Side-chain substitutions in a minibinder against a cyanobacterial DUF218 domain

A phenylalanine, set in a loop next to a proline, is the only aromatic residue at this site on a DUF218 domain-containing protein from Cyanophyceae. The rest of the site is mostly helical, mixing small hydrophobic side chains with charged ones. All structures and binding effects here are model predictions, and experiments could show something different.

Target sequence: MVKKEVPNPEAIFVLGGGSDREVFAAEFARRHADLNVWVSTGSSAKKVEAIFEAMGISLTRLNLDYRAVDTVTNFTTMVGVFQQQEIRHVYLLTSDFHMRRARAIAFFVLGSRGITYTPVEVPCAFPQMRSKCLAESGLHVSRDVVRSIVWLLTKRTGGSVRIRIPRSL

Starting binder, 85 residues: SREEYEYNRRRYEDLRNEAYFLRDANRYYHRRGRLGDAAFREAYAKYQATARVVEAAGLNRPDLDELERAVDDLFDLIFGFLKAA

Structure prediction before any mutation:
Amino acid sequence: MVKKEVPNPEAIFVLGGGSDREVFAAEFARRHADLNVWVSTGSSAKKVEAIFEAMGISLTRLNLDYRAVDTVTNFTTMVGVFQQQEIRHVYLLTSDFHMRRARAIAFFVLGSRGITYTPVEVPCAFPQMRSKCLAESGLHVSRDVVRSIVWLLTKRTGGSVRIRIPRSL
Amino acid sequence: SREEYEYNRRRYEDLRNEAYFLRDANRYYHRRGRLGDAAFREAYAKYQATARVVEAAGLNRPDLDELERAVDDLFDLIFGFLKAA
């Protein structure tokens, strides 16, 4: 069974989007004391560090990267970092309404390098805000899959590849 | 361009969701008597006014930078309190 060949998660990978996601990530990191945290294009370093300090998480565990400009580049900029660190399985933290897009992109980008992941859905807000989260459109997911495939073919993304796909696809 | 608009729209949506999160955090701590409400309400009104300008102007980068500063003001009120406690 393939799942028995998957290593335990070796890092916490956070797709940035604001303090709501970063607060959840810090609490998650508290429960996983042995894992370092990698945040792709989150809030400013000052703000993320303040959150982690307030939650009692050592900043030596925190790794911030600001190269990504969208969900595709969250993965394409970080996959090489994970390979260099010999990280083969990550907790993937993003909002529950963005998780569908994140999983589609992860399939191509992380999968192309043999990196597996465990999705961890970050609630989009405090409990009373959960119903206000926007659902991702199927069009955005399709475009991100296409952009991920273009990345595989060109291997040149720092987040700037802009290839238009005809709507009839 | 279409790609630039979609990037800016996502940035706007992320900022709006963060503002909602901070408002709910403020309400939660205010009800428990741990955080005053007046400074946050004033900052939130400024955020809302800035958000209306961003929407009217078509989600351009300079206006989004200003919106982010308004959200950071909300953040500082909440997390400044938490650090002091």
């Amino acid at each position: 069974m393939v799942k028995k060949e998957v290593p335990n998660p070796e890092a916490i990978f956070v797709l940035g989007g604001g303090s709501d996601r970063e607060v959840f990530a810090a609490e998650f990191a508290r429960r996983h004391a042995d894992l370092n945290v990698w945040v792709s294009t989150g809030s400013s370093a000052k703000k993320v560090e303040a959150i982690f300090e307030a939650m009692g998480i050592s900043l030596t565990r925190l790794n911030l990267d600001y190269r990504a400009v969208d969900t595709v580049t969250n993965f394409t900029t970080m996959v090489g970092v994970f390979q260099q660190q010999e990280i083969r399985h990550v907790y993937l933290l993003t909002s529950d309404f963005h998780m569908r897009r994140a999983r589609a992109i992860a399939f191509f980008v992380l999968g192309s390098r043999g990196i597996t992941y465990t999705p961890v859905e970050v609630p989009c807000a405090f409990p009373q805000m959960r119903s206000k989260c926007l659902a991702e459109s199927g069009l955005h997911v399709s475009r991100d899959v296409v952009r991920s495939i273009v990345w595989l073919l060109t291997k040149r993304t720092g987040g700037s590849v802009r290839i238009r796909i005809p709507r009839s696809l | 361009s279409r790609e630039e608009y979609e990037y800016n729209r996502r940035r706007y949506e992320d900022l709006r969701n963060e503002a909602y999160f901070l408002r709910d955090a403020n309400r939660y701590y205010h009800r428990r008597g741990r955080l005053g409400d007046a400074a946050f309400r004033e900052a939130y009104a400024k955020y809302q006014a800035t958000a209306r300008v961003v929407e009217a102007a078509g989600l351009n980068r300079p206006d989004l930078d200003e919106l982010e500063r308004a959200v950071d003001d909300l953040f500082d009120l909440i997390f400044g309190f938490l650090k002091a406690a």

The binder meets the target with helices 1 and 3. Substitutions always refer to the binder, and each variant is built on and compared with the template, meaning the best design so far.

The first variant is Leu15Asn/Lys83Arg. Leu15 in helix 1 has no stable contact with the target, and Lys83 in helix 3 just grazes target Ala54. The pair is inferior by the score, and the model cannot place it reliably. Asparagine is a poor helix former, which may matter, but the two effects cannot be separated.

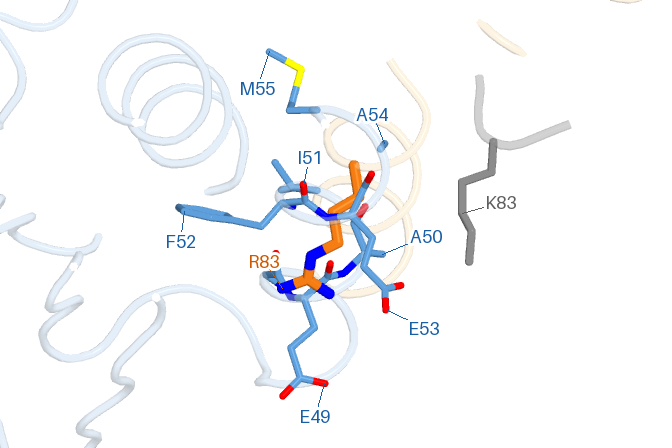
Lys83Arg overlaid on the template pose near target Ala50, Glu53 and Ala54, with the old side chain gray, the new one orange and target residues blue. Only one of the repeated predictions is pictured each time, with dashes for its possible hydrogen bonds; only those that persist from model to model count as bonds in the text.

Asp76Phe replaces a helix 3 aspartate that makes no lasting target contact. The result is a large predicted gain, and this becomes the template. Phe76 lies against target Lys46 and Lys47, probably exploiting the long hydrocarbon stems beneath their charges. The binder also repositions: its Leu82 reaches target Ala54, while its Glu6 and Glu13 leave target Arg143 and Leu134.

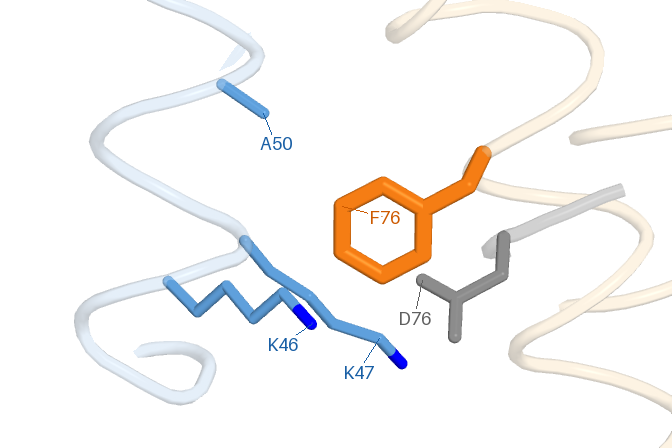
Asp76Phe with target Lys46, Lys47 and Ala50.

Phe75Tyr adds a hydroxyl to the neighboring ring, which rests on target Lys47 and Ile51. That alone brings a large predicted loss, with no dependable binding arrangement. The likely explanation is that this spot lacks either room or a hydrogen-bond partner for the hydroxyl.

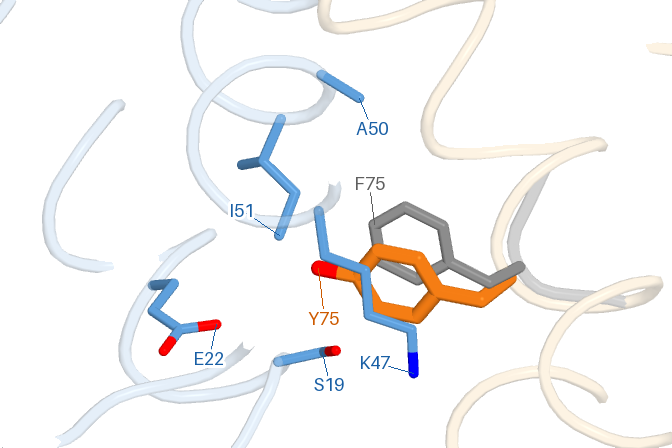
Phe75Tyr on the template pose, with target Ser19, Lys47 and Ile51.

Tyr7Phe/Ala25Glu/Tyr29Ala changes helix 1, where Tyr7 has no regular partner, Ala25 brushes target Phe126, and Tyr29 lightly touches target Val23 and Met55. By the score it is inferior. In an altered pose, Phe7 skims target Val69, while Glu25 and Ala29 hold nothing. Trading light hydrophobic contacts for a charge and a methyl group may be the cost.

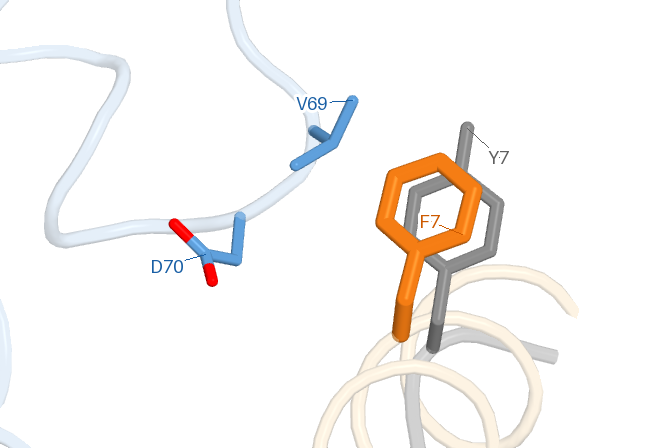
Tyr7Phe near target Val69 and Asp70, with the old binder overlaid on the new pose.

In Tyr20Trp/Phe75Lys/Phe76His, the outgoing Tyr20 leans on target Gln128, and the phenylalanines cover target Lys46, Lys47 and Ile51. The predicted loss is large, and no trustworthy complex emerges. Both helix 3 positions become more polar, and Lys75 would put a positive charge beside the target's lysines, though Trp20 could contribute too.

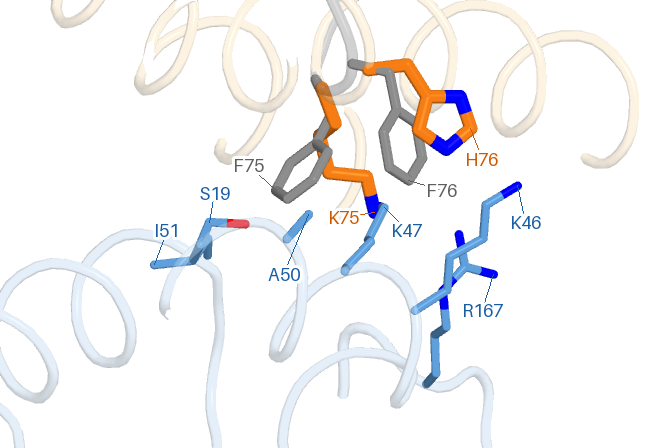
Phe75Lys and Phe76His on the template pose, with target Lys46, Lys47 and Ile51.

Arg11Ile/Asp14Tyr/Phe76Glu alters two helix 1 residues without stable partners, plus the ring on target Lys46 and Lys47. It is far inferior by the score. The binder moves, Tyr14 only grazes target Gly18 and Ser43, and neither Ile11 nor Glu76 engages. An acid might seem a natural match for the lysines, but they appear to offer position 76 a packing surface rather than a salt bridge.

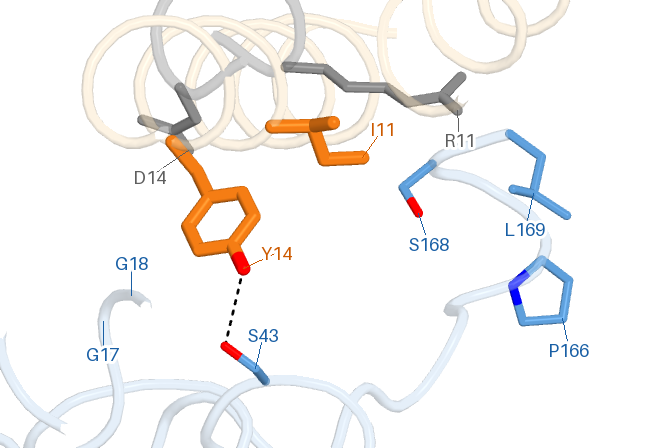
Asp14Tyr and Arg11Ile with target Gly17, Gly18 and Ser43.

Next is Glu68Asp/Phe79Tyr, both in helix 3. Glu68 has no consistent target contact, whereas Phe79 sits against target Val23, Ala50 and Ile51. A large predicted loss follows, and the placement is uncertain. A hydroxyl among those nonpolar side chains is a plausible cause, although aspartate could also weaken the helix.

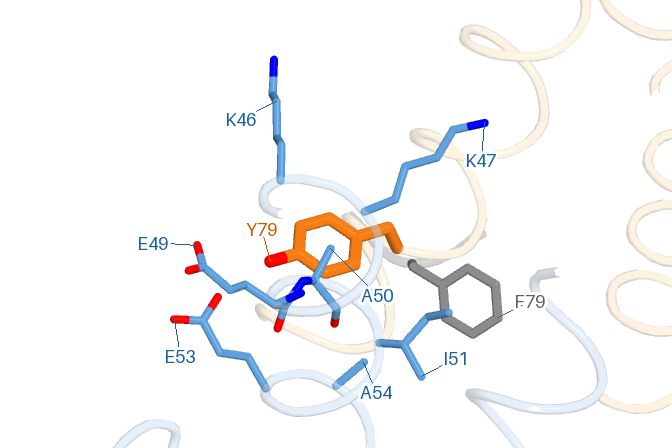
Phe79Tyr on the template pose, with target Ala50, Ile51 and Ala54.

Glu18Pro/Asp24Thr replaces a glutamate hydrogen-bonded to target Ser19 and an aspartate lying against target Phe126. This variant is far inferior by the score and has no reliable docking position. Proline cannot keep that side-chain bond and tends to kink a helix, so it is the stronger suspect.

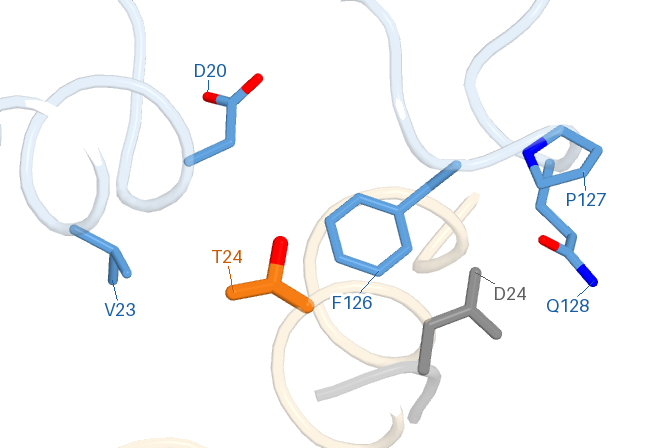
Asp24Thr on the template pose, with target Phe126, Pro127 and Gln128.

With Asn17Thr/Phe21Leu/Leu82Val, the starting contacts are Asn17 brushing target Ser131, Phe21 nestled among target Ser19, Asp20, Val23 and Phe126, and Leu82 on target Ala54. The model predicts a large loss and cannot settle on a complex. Smaller side chains may leave gaps, and threonine and valine both suit helices poorly.

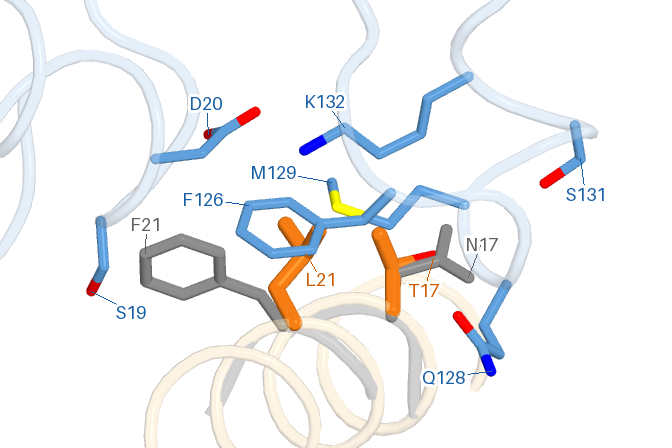
Phe21Leu and Asn17Thr on the template pose, with target Ser19, Asp20, Phe126 and Ser131.

Asp14Ala/Asp72Asn/Phe76Met changes the unengaged Asp14, the Asp72 that forms a salt bridge with target Lys47, and the ring on target Lys46 and Lys47. It comes out far inferior by the score, with an uncertain pose. Asparagine removes the charge and methionine the flat face, so the hold on target Lys47 may suffer in both ways.

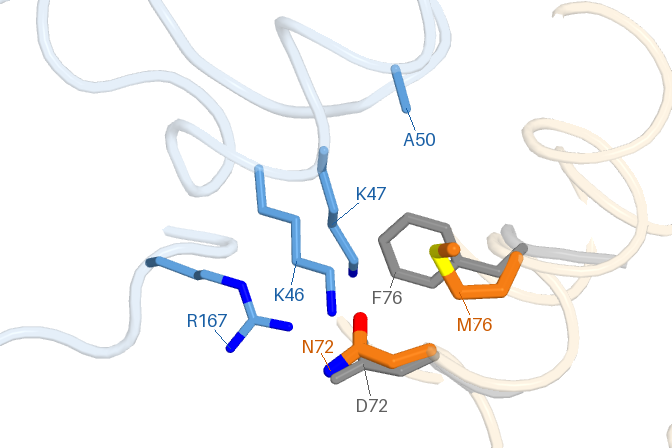
Phe76Met and Asp72Asn on the template pose, with target Lys46, Lys47 and Ala50.

Val53Leu/Lys83Arg involves Val53 in helix 2 and Lys83 in helix 3, neither of which holds the target in this template. The pair gives a predicted gain and is carried forward. Arg83 lies along target Glu53 and Ala54 and forms a salt bridge with the glutamate, and binder Tyr29 settles onto target Met55. Leu53 stays off the interface but could help the binder's fold. Since Lys83Arg also appears in the first, inferior variant, any benefit seems to depend on the template or the accompanying substitution.

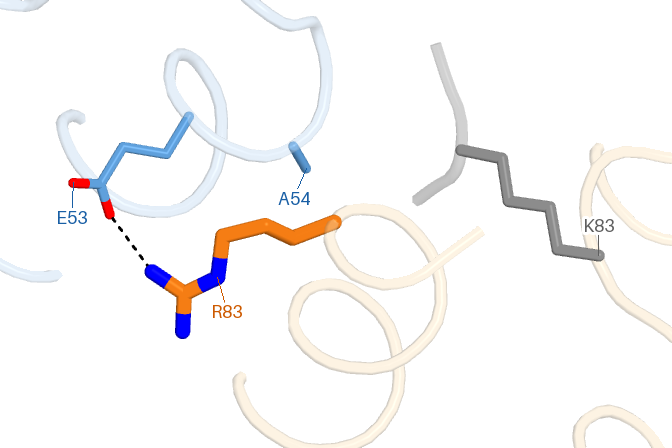
Lys83Arg with target Glu53 and Ala54, the old binder overlaid on the new pose.

In Tyr20Thr/Arg23Asn/Phe76Gln, Tyr20 starts without a firm contact, Arg23 skims target Gln128, and Phe76 covers target Lys46, Lys47 and Ala50. Here the predicted loss is large. The binder is displaced, Thr20 merely brushes target Ser131 and Lys132, and Asn23 and Gln76 find no partner. Every replacement of Phe76 so far accompanies a large loss, consistent with a need for its hydrophobic ring, though each comes with other substitutions.

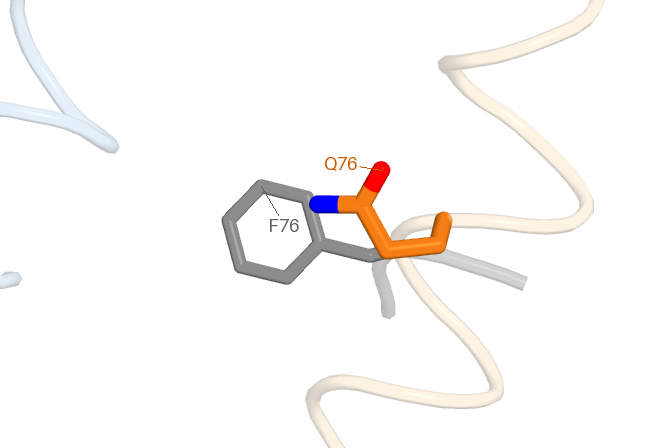
Phe76Gln with the old binder overlaid on the new pose and no target residue near enough to draw.

Tyr29Leu/Phe75Gln takes out a tyrosine that hydrogen-bonds to target Glu27 and leans on target Met55, along with the ring on target Lys47 and Ile51. The score puts it far below the template, and its placement is unreliable. Leucine cannot make that hydrogen bond, and glutamine, like tyrosine and lysine before it, brings polarity to a position that seems to disfavor it.

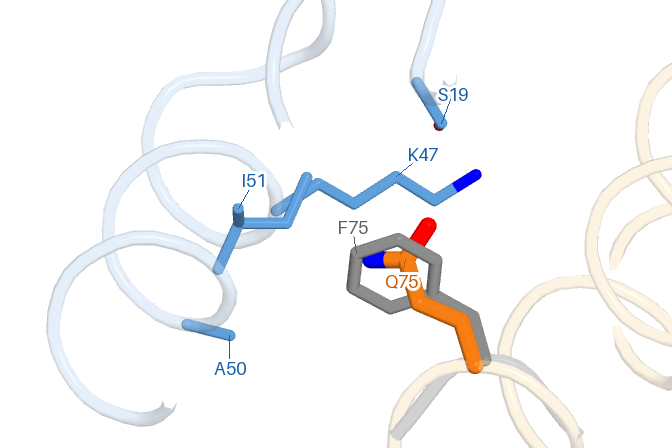
Phe75Gln on the template pose, with target Lys47, Ala50 and Ile51.

Phe79Val/Arg83Tyr changes the ring against target Val23, Ile51 and Ala54 and the arginine paired with target Glu53. This is a large predicted loss, without a credible pose. Valine is probably too short to span that patch, and tyrosine cannot form the salt bridge.

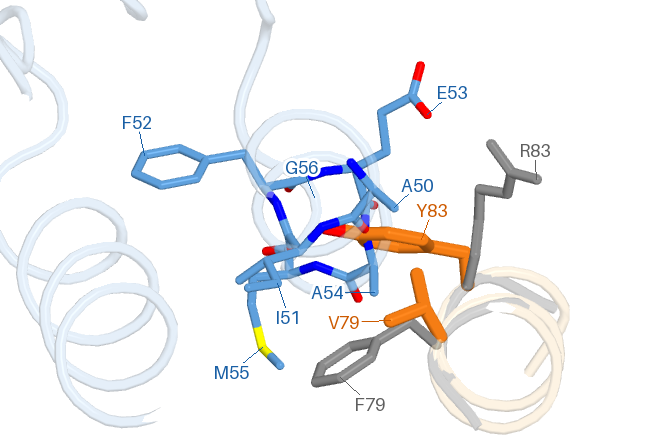
Phe79Val and Arg83Tyr on the template pose, with target Ile51, Glu53 and Ala54.

Ala25Leu/Lys46Leu/Leu82Ile touches every helix. Ala25 grazes target Phe126, the binder's own Lys46 has no target partner, and Leu82 brushes target Ala54 and Met55. The variant is superior by the score and becomes the template. Leu25 reaches target Val23 and Pro127, Ile82 rests on target Ala54, and binder Phe21 picks up target Pro127, while Leu46 stays off the interface. Fuller hydrophobic packing is a reasonable explanation, but no single substitution can take the credit.

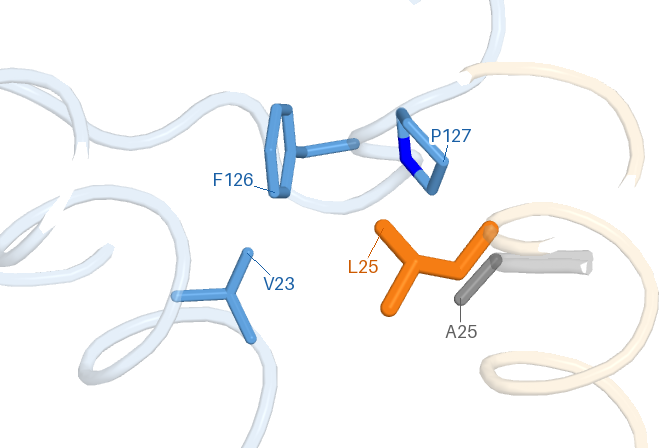
Ala25Leu with target Val23, Phe126 and Pro127.

Phe21Glu puts an acid in place of the ring surrounded by target Ser19, Asp20, Val23, Phe126 and Pro127. It gives a predicted loss. As the pose adjusts, Glu21 hydrogen-bonds to target Ser19, while binder Glu18 loses its own bond to that serine and pairs with target Lys47. These polar contacts apparently cannot make up for the missing hydrophobic packing and the like charge of nearby target Asp20.

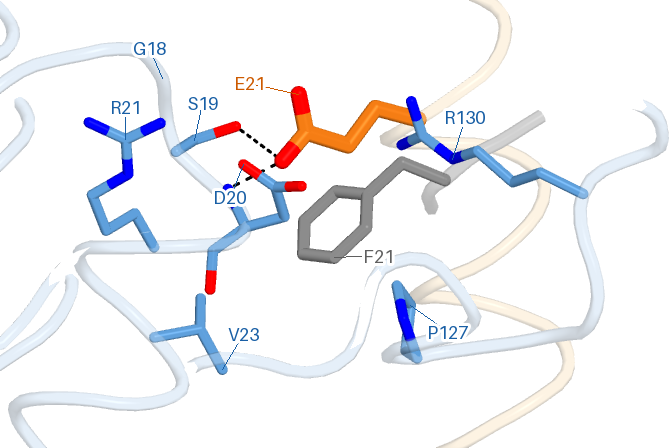
Phe21Glu with target Ser19, Asp20, Val23 and Pro127.

Tyr29Lys/Arg83Trp replaces the tyrosine on target Glu27 and Met55 and the arginine on target Glu53 and Ala54. By the score it is far inferior. Lys29 makes no lasting contact despite the acid available, and Trp83 lies against target Val23 and Met55 in a rearranged complex, where binder Phe21 loses target Val23 and Pro127. The new packing seems a poor trade for the lost hydrogen bond and salt bridge.

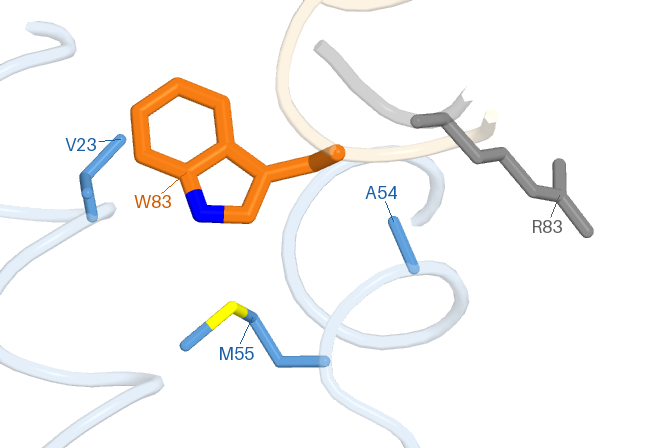
Arg83Trp with target Val23, Ala54 and Met55, the old binder overlaid on the new pose.

The best design overall carries Ala25Leu/Lys46Leu/Val53Leu/Asp76Phe/Leu82Ile/Lys83Arg. It is far superior to the start by the score, and its interface is predicted with confidence.

Final binder: SREEYEYNRRRYEDLRNEAYFLRDLNRYYHRRGRLGDAAFREAYALYQATARLVEAAGLNRPDLDELERAVDDLFFLIFGFIRAA

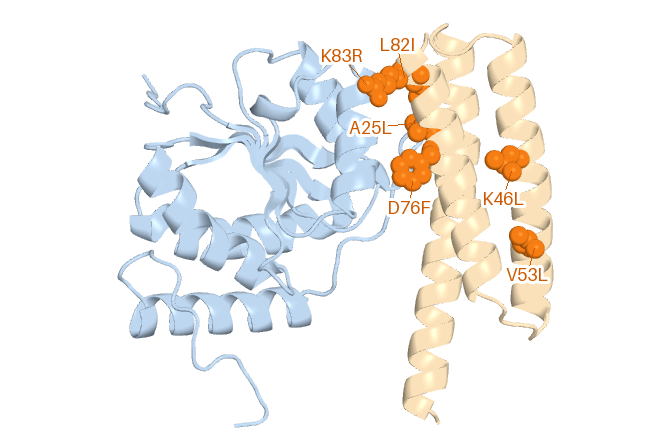
The whole final complex, with the target pale blue, the binder pale orange and side chains that differ from the start as orange spheres.

For this target, the predictions favor a hydrophobic face built around phenylalanines. On binder helix 3, Phe75 covers target Lys47 and Ile51, Phe76 the stems of target Lys46 and Lys47, and Phe79 target Val23, Ile51 and Ala54, with Ile82 also on target Ala54. On helix 1, Phe21 and Leu25 meet target Val23 and the loop around target Pro127. Single substitutions support the phenylalanines at 21, 75 and 76 directly, while the other preferences rest on combined substitutions and modelled contacts.

Around that face, the favored design has matched polar partners: binder Asp72 for target Lys47, Arg83 for target Glu53, Tyr29 for target Glu27, Glu18 for target Ser19 and Asp24 for target Gln128. The predictions argue against shrinking the phenylalanines or making them polar, even by one hydroxyl, against proline within helix 1, and against assuming that a charged target residue is always best met by the opposite charge.